# Nanobody variants against a DUF424 domain-containing protein

An asparagine in a short loop marks one edge of the binding site on the target, a DUF424 domain-containing protein from Thermoproteota. The starting nanobody meets it with framework and CDR3 residues, while CDR1 and CDR2 reach across the target's strands.

Target sequence: MQEPLVYMKVFEVNGEKLVAICDEEVLGARLKEDKITLYVDPNFYGERLVPLSVALEEAKTATLLNLVGENIVNAAVREGLVHPQAILRVQGVPHAQVIRMTW

Starting nanobody: EVQLVESGGGLVQPGGSLTLSCAASGFSISTYVMAWYRQAPGKKRELVAGVTIYGRADYMDSVKGRFTISRDNAKNSVYLQMNSLRAEDTAVYYCAAYEIVSGLFPNFYWGQGTLVTVSS

Backbone model:
């Protein structure tokens, strides 16, 4: 089974590692539901297109995660990076934000 | 002008409690992950607690069960409730803000700190 591709951008902010990841098919999406707006901004997520497993390894060392899409969010739940109750869906697209102190 | 102003630090005995407050001005915390850091004399700064824009919190292992971070977006403020304090919690505590929901370059702010001393 072919591994899905995801967009990924890595930031260093005040000595902390932030990784923004989104599924390939959601890059550039503008999602709005009720009072919540989510723009899957190519400037924030769209640096590199990589296999899902590569993105997961990068995410495991990040203090801050911002994840959009069914593939990356479900994989992050499987890896213990994201608690399922912390997932917000906007027009059916899952978004998860994580701050982690332990690796 | 963007500011984060911490308050509530002080001298407390081991086993005691303190509540730290952080008031933000010049920006809305509603789009920021809010965090508390601390730095003890001669030590590196460490991330103590953080809370996402959706309200999910995480903590360093040594403070889990003793500290609680909370946010009040309506008051543009974040808090750290510290219970069962220990001498090792002595440090200057800093409030920090990370913008990680926009597609723009992530902004980062932090305050000047408030001193917490836990001593007999």
């Amino acid at each position: 089974m072919q591994e899905p591709l995801v967009y990924m951008k890595v930031f260093e902010v005040n000595g902390e590692k932030l990784v923004a990841i989104c599924d390939e098919e959601v890059l550039g999406a503008r999602l709005k539901e009720d009072k919540i707006t989510l723009y899957v901004d190519p400037n924030f997520y769209g640096e590199r297109l990589v296999p899902l497993s590569v993105a997961l390894e990068e995410a495991k060392t990040a203090t801050l995660l911002n994840l959009v899409g069914e593939n990356i969010v479900n994989a992050a739940v499987r890896e213990g990076l994201v608690h399922p109750q912390a997932i917000l869906r906007v027009q059916g697209v899952p978004h998860a934000q994580v701050i982690r102190m332990t690796w | 002008e963007v500011q984060l102003v911490e308050s509530g630090g002080g001298l407390v005995q081991p086993g005691g409690s303190l509540t730290l407050s952080c008031a933000a001005s010049g920006f809305s915390i509603s789009t920021y992950v809010m965090a508390w850091y601390r730095q003890a004399p001669g030590k590196k700064r460490e991330l103590v607690a953080g809370v996402t824009i959706y309200g999910r919190a995480d903590y360093m292992d040594s403070v889990k069960g003793r500290f609680t971070i909370s946010r009040d977006n309506a008051k543009n403020s974040v808090y750290l409730q510290m219970n069962s304090l220990r001498a090792e919690d002595t440090a200057v505590y800093y409030c920090a803000a990370y913008e990680i929901v926009s597609g723009l370059f992530p902004n980062f702010y932090w305050g000047q700190g408030t001193l917490v001393t836990v001593s007999s």

All structures and outcomes here are computed rather than measured, with each effect on binding judged from a predicted interface. Numbering is sequential along each chain, with no antibody scheme. Each variant is ranked against the parent sequence, the best design so far.

## 1. Y98F

For Y98F, in CDR3, the predicted outcome is a loss of affinity. Binder Y98 lies against target V13, N14 and L64 and hydrogen-bonds to N14, the loop asparagine. Phenylalanine lacks only the hydroxyl, which suggests that this group matters, although the variant cannot be placed reliably on the target. Y98 stays.

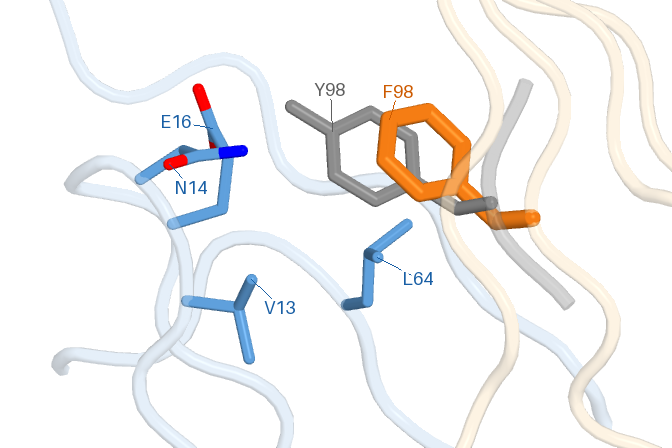
Y98F near target V13, N14, E16 and L64, with the old side chain gray, the new one orange and target residues blue. Each close-up shows one of several predicted models, with close polar atoms joined by dashes; the text counts only contacts that most of the models share.

## 2. V33T and G103Y

V33T with G103Y gives a worse predicted binder. In CDR1, V33 rests on target I99, while G103 in CDR3 grazes target D41, N43 and F44. No dependable complex emerges. A hydroxyl beside a hydrophobic partner or a ring in place of flexible glycine could be responsible, and neither is kept.

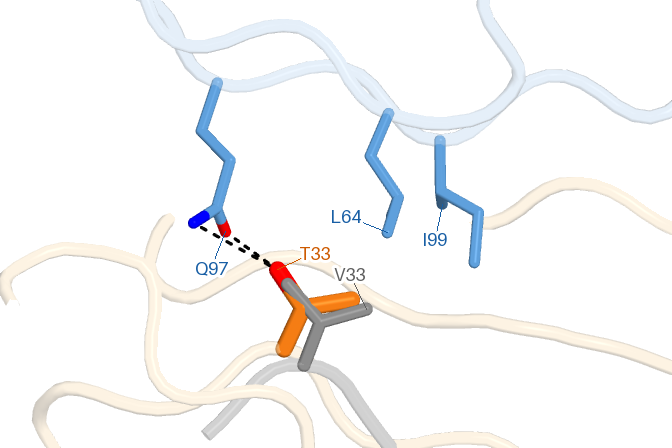
V33T beside target L64, Q97 and I99.

## 3. D58F and S102W

Built from the parent sequence, the D58F and S102W variant is predicted to be the weaker binder. D58 in CDR2 contacts target M101 and hydrogen-bonds to its backbone, and S102 in CDR3 brushes target F44. Phenylalanine has no polar group to offer, and tryptophan may crowd the loop, but the new arrangement is uncertain. Both are dropped.

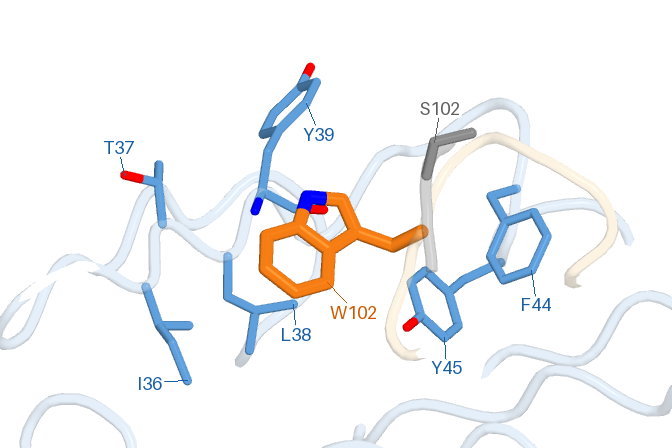
S102W near target L38, Y39, F44 and Y45.

## 4. Y59I and Y98L

With Y59I and Y98L, modelled binding is weaker than in the parent sequence, which is retained. Y59 in CDR2 hardly reaches target M101, whereas leucine at binder position 98 removes both the ring and the hydroxyl that meet target N14. Y98L is thus the likelier cause, though it is not isolated and the variant has no trustworthy placement.

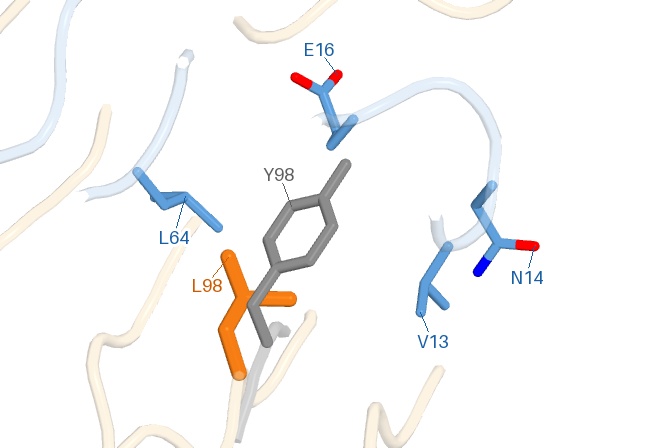
Y98L among target V13, N14, E16 and L64.

## 5. P106Y

P106Y is computed to reduce affinity. This CDR3 proline sits against target F11 and V13, and its ring restricts the binder's backbone. Tyrosine may loosen the loop or be too large, but its contacts cannot be assigned with confidence. Proline stays.

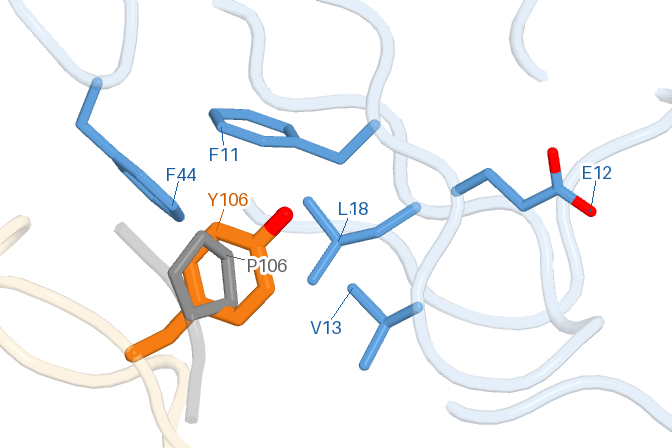
P106Y near target F11, V13, L18 and F44.

## 6. L104E

In the prediction, L104E looks like a far better binder than the parent sequence. The CDR3 leucine only skims target D41, and glutamate instead lightly touches target K9, F11 and N43. Binder P106 also loses its packing against target V13.

These faint contacts do not explain so large a gain. A carboxylate may suit the polar surroundings and nearby lysine, though no salt bridge appears. L104E is carried forward.

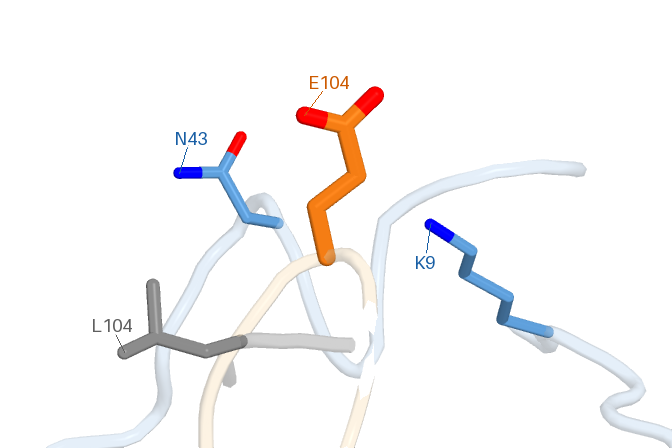
L104E near target K9 and N43, with the old binder laid onto the new pose.

## 7. V33W

For V33W, the predicted outcome is a large loss of affinity. The compact CDR1 valine meets target I99, while the tryptophan variant finds no convincing position. Crowding is a plausible cause. Together with the less clear-cut threonine variant, this suggests a place for a small nonpolar side chain, and V33 remains.

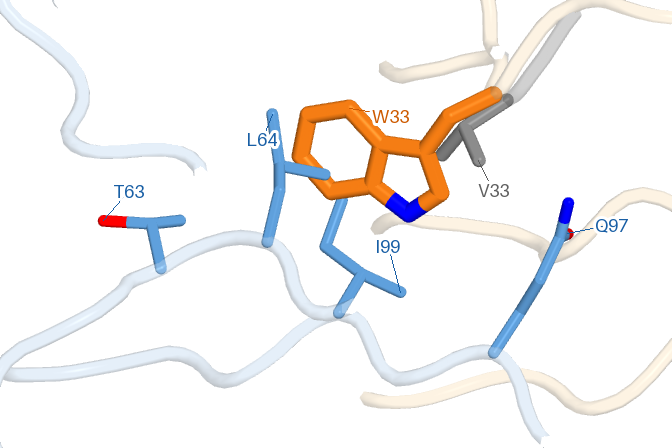
V33W laid onto the earlier design's pose, near target T63, L64, Q97 and I99.

## 8. T52A and G103Y

T52A with G103Y gives a far worse predicted binder. T52 in CDR2 lies along target Q97 and V98, but alanine scarcely reaches Q97. Binder G103 now has a backbone hydrogen bond to target D41, which tyrosine exchanges for glancing contact with D41 and F44.

Elsewhere, binder I53 loses its backbone bond to target Q97, and binder Y54 and I100 lose packing with target H95 and L64, respectively. Binder P106 gains target L18. Either replacement could drive this broad disturbance, and both are discarded.

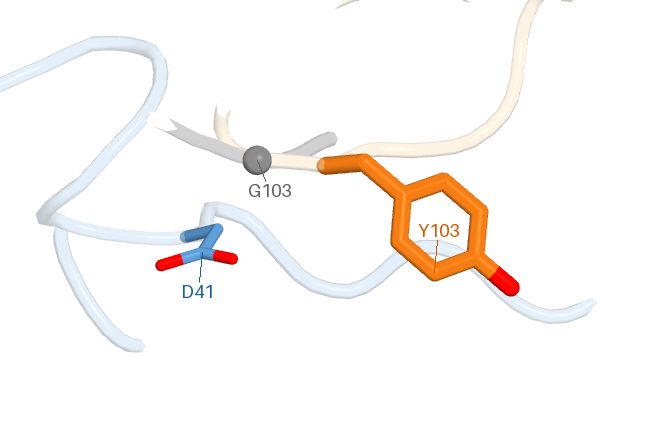
G103Y beside target D41.

## 9. Y98F and I100L

The variant with Y98F and I100L is expected to be the weaker binder. In CDR3, L100 preserves isoleucine's contacts with target L18, L64 and Q97 and its backbone bond to N66. Binder F98 keeps target E16 and L64 but loses V13 and the hydrogen bond to N14. Binder F108 also leaves target N14, gaining L18 and L64.

As Y98F was unfavorable alone, the missing hydroxyl is the likelier explanation. The parent sequence stands.

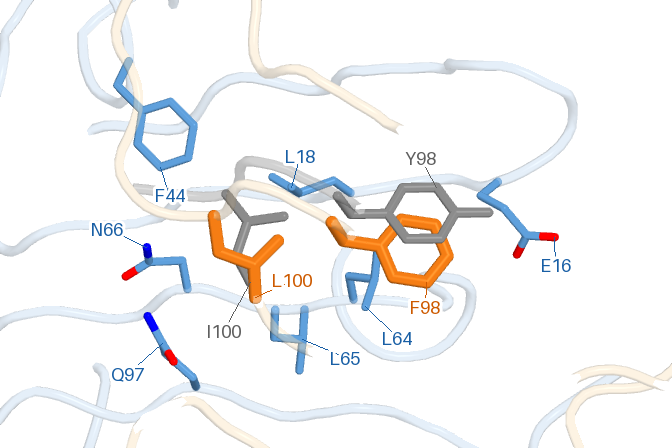
I100L and Y98F among target E16, L18, L64, N66 and Q97.

## 10. V101S and S102R

With V101S and S102R, modelled binding is stronger than in the parent sequence. Both CDR3 positions touch the target only lightly. Binder S101 adds target Y45 to valine's neighbors, Y39, F44, N66 and Q97, while binder R102 stays near target D41 and F44. Binder I53 loses its backbone bond to target Q97.

The contacts leave the gain unexplained, although arginine may complement the charge of target D41. Both replacements are carried forward.

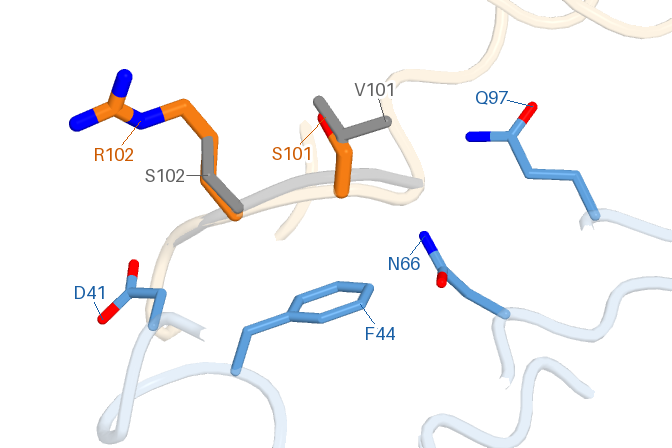
V101S and S102R near target D41, F44, N66 and Q97.

## 11. P106I and F108H

P106I with F108H is computed to reduce affinity sharply. In the parent sequence, CDR3 sets P106 against target F11, L18 and F44, and F108 against target V13 and N14. The variant yields no reliable complex. Losing proline's rigidity or bringing a more polar ring to this largely hydrophobic patch could each hurt. Neither is kept.

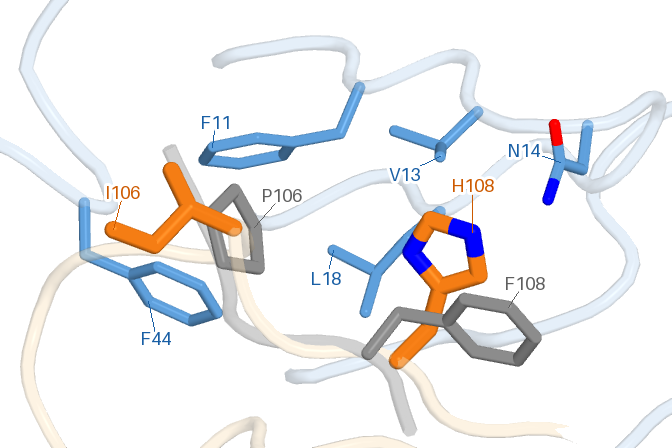
P106I and F108H near target F11, V13, N14, L18 and F44.

## 12. Y54M and I100W

In the prediction, Y54M with I100W looks like a far worse binder than the parent sequence. Y54 in CDR2 rests against target L88 and H95 and hydrogen-bonds to H95, whereas methionine merely grazes target A86 and L88. Binder W100 retains target L18 and the backbone bond to N66, trading Q97 for packing with F44, L64, L65 and N66. Binder Y98 loses its hold on target N14.

The tryptophan's wider reach may come at its neighbors' expense, but the lost tyrosine could matter as much. Both replacements are dropped.

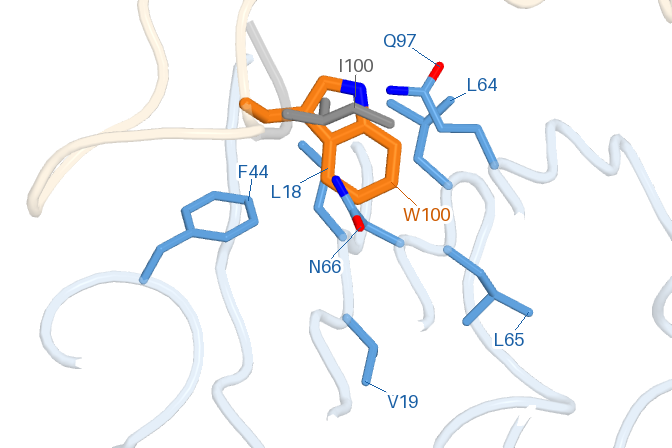
I100W among target L18, F44, L64, L65, N66 and Q97.

## 13. I53T and R102A

For I53T with R102A, the predicted outcome is a loss of affinity. In CDR2, T53 keeps isoleucine's packing with target Q97 and adds backbone and side-chain hydrogen bonds to it. Binder A102 settles against target F44 but no longer reaches D41. Binder Y98 and F108 gain packing with target E16, and binder I100 with target N66.

However, binder T52 leaves target V98, binder Y98 leaves target V13, and binder D58 loses its bond to target M101. These losses, or the missing positive charge, may outweigh the new bonds. The parent sequence is unchanged.

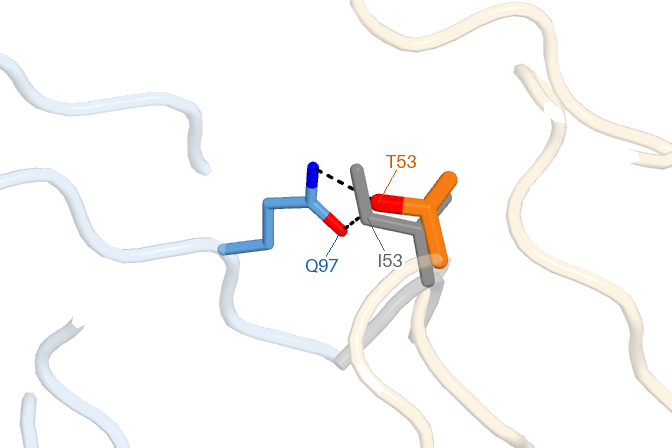
I53T beside target Q97.

## 14. R56D and D58N

R56D with D58N gives a better predicted binder. In CDR2, R56 contacts target H83 and A86 and hydrogen-bonds to H83, while the shorter aspartate keeps only A86. Binder position 58 exchanges its packing and hydrogen bond with target M101 for a bond to the backbone of target I99.

Asparagine can both donate and accept hydrogen bonds, which may suit an exposed strand, but its effect cannot be separated from that of R56D. Both are carried forward.

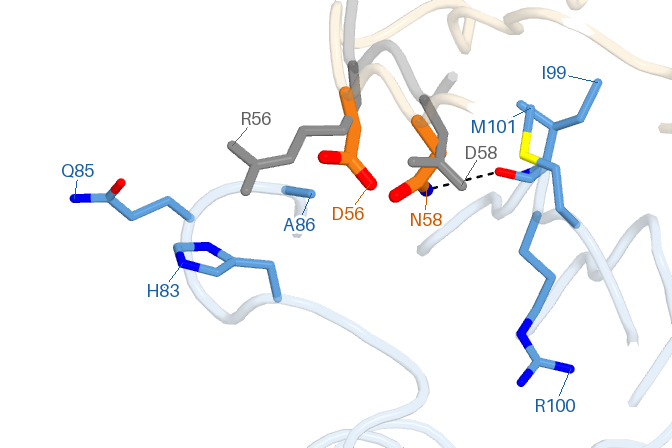
D58N and R56D near target H83, A86, I99 and M101.

## 15. N58W

Built from this parent sequence, N58W is predicted to be much the weaker binder. Tryptophan removes the CDR2 amide that bonds to the backbone of target I99, and no credible bound arrangement results. Like the earlier variant containing D58F, this suggests that bulky rings fit poorly here. N58 stays.

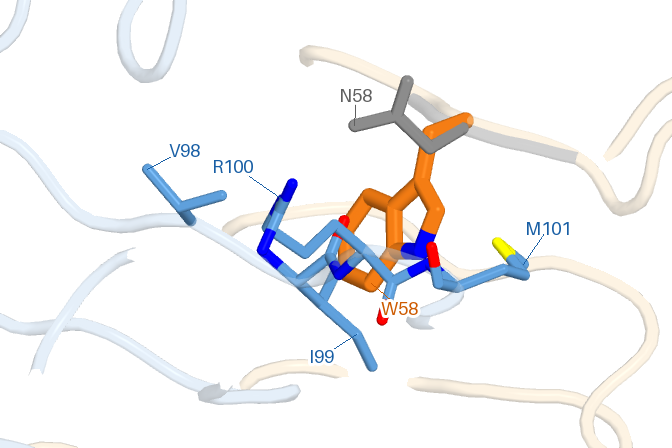
N58W laid onto the earlier design's pose, beside target V98, I99, R100 and M101.

## 16. G50E and R102T

With G50E and R102T, modelled binding is far weaker than in the parent sequence. G50 in CDR2 just reaches target I99 and M101, and binder R102 brushes target D41 and F44. Glutamate could force a charge against hydrophobic side chains, while threonine removes a possibly useful one. With the geometry unresolved, the cause remains open, and neither is kept.

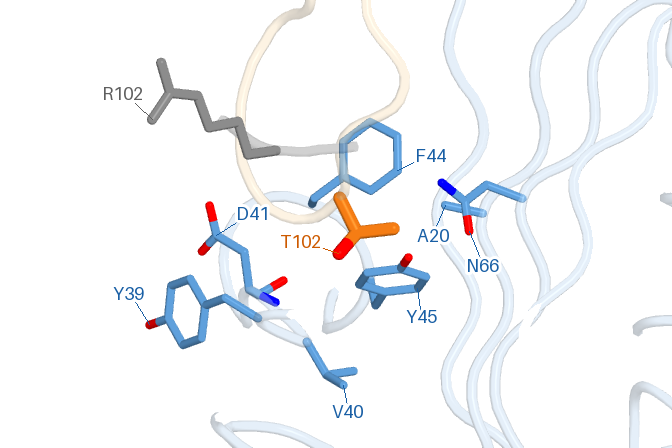
R102T laid onto the earlier design's pose, near target Y39, D41, F44 and Y45.

## What the target asks of a binder

The best design is variant 14, which carries R56D, D58N, V101S, S102R and L104E and is predicted to bind far better than the start.

Final sequence: EVQLVESGGGLVQPGGSLTLSCAASGFSISTYVMAWYRQAPGKKRELVAGVTIYGDANYMDSVKGRFTISRDNAKNSVYLQMNSLRAEDTAVYYCAAYEISRGEFPNFYWGQGTLVTVSS

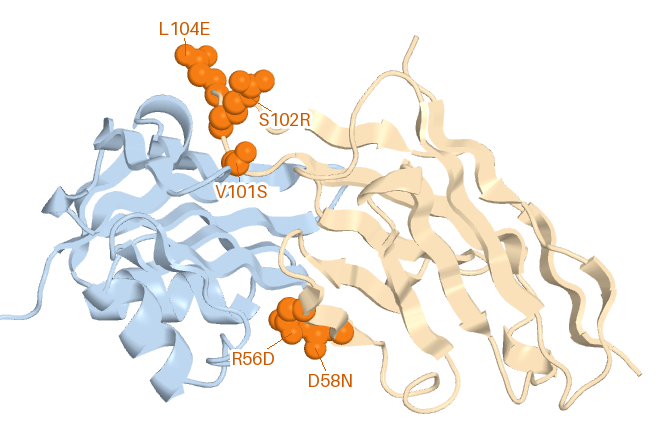
The final complex, with the target pale blue, the binder pale orange and side chains that differ from the start as orange spheres.

The predictions favor keeping the binder's nonpolar core: V33 against target I99, and I100, P106 and F108 over the patch formed by target F11, V13, L18 and L64. They favor tyrosine at binder position 98, apparently for its bond to target N14. Binder T52 packs against target Q97 and V98, and binder Y54 bonds to target H95, though neither is varied alone. Framework Y37, R45 and L47 add contacts that remain untested.

Around this core, the predictions favor polar side chains on the binder: glutamate at 104 most clearly, then the pairs S101 with R102 and D56 with N58. They disfavor large aromatics at binder positions 33, 58 and 106 and, less certainly, any crowding at G50, I100 or G103.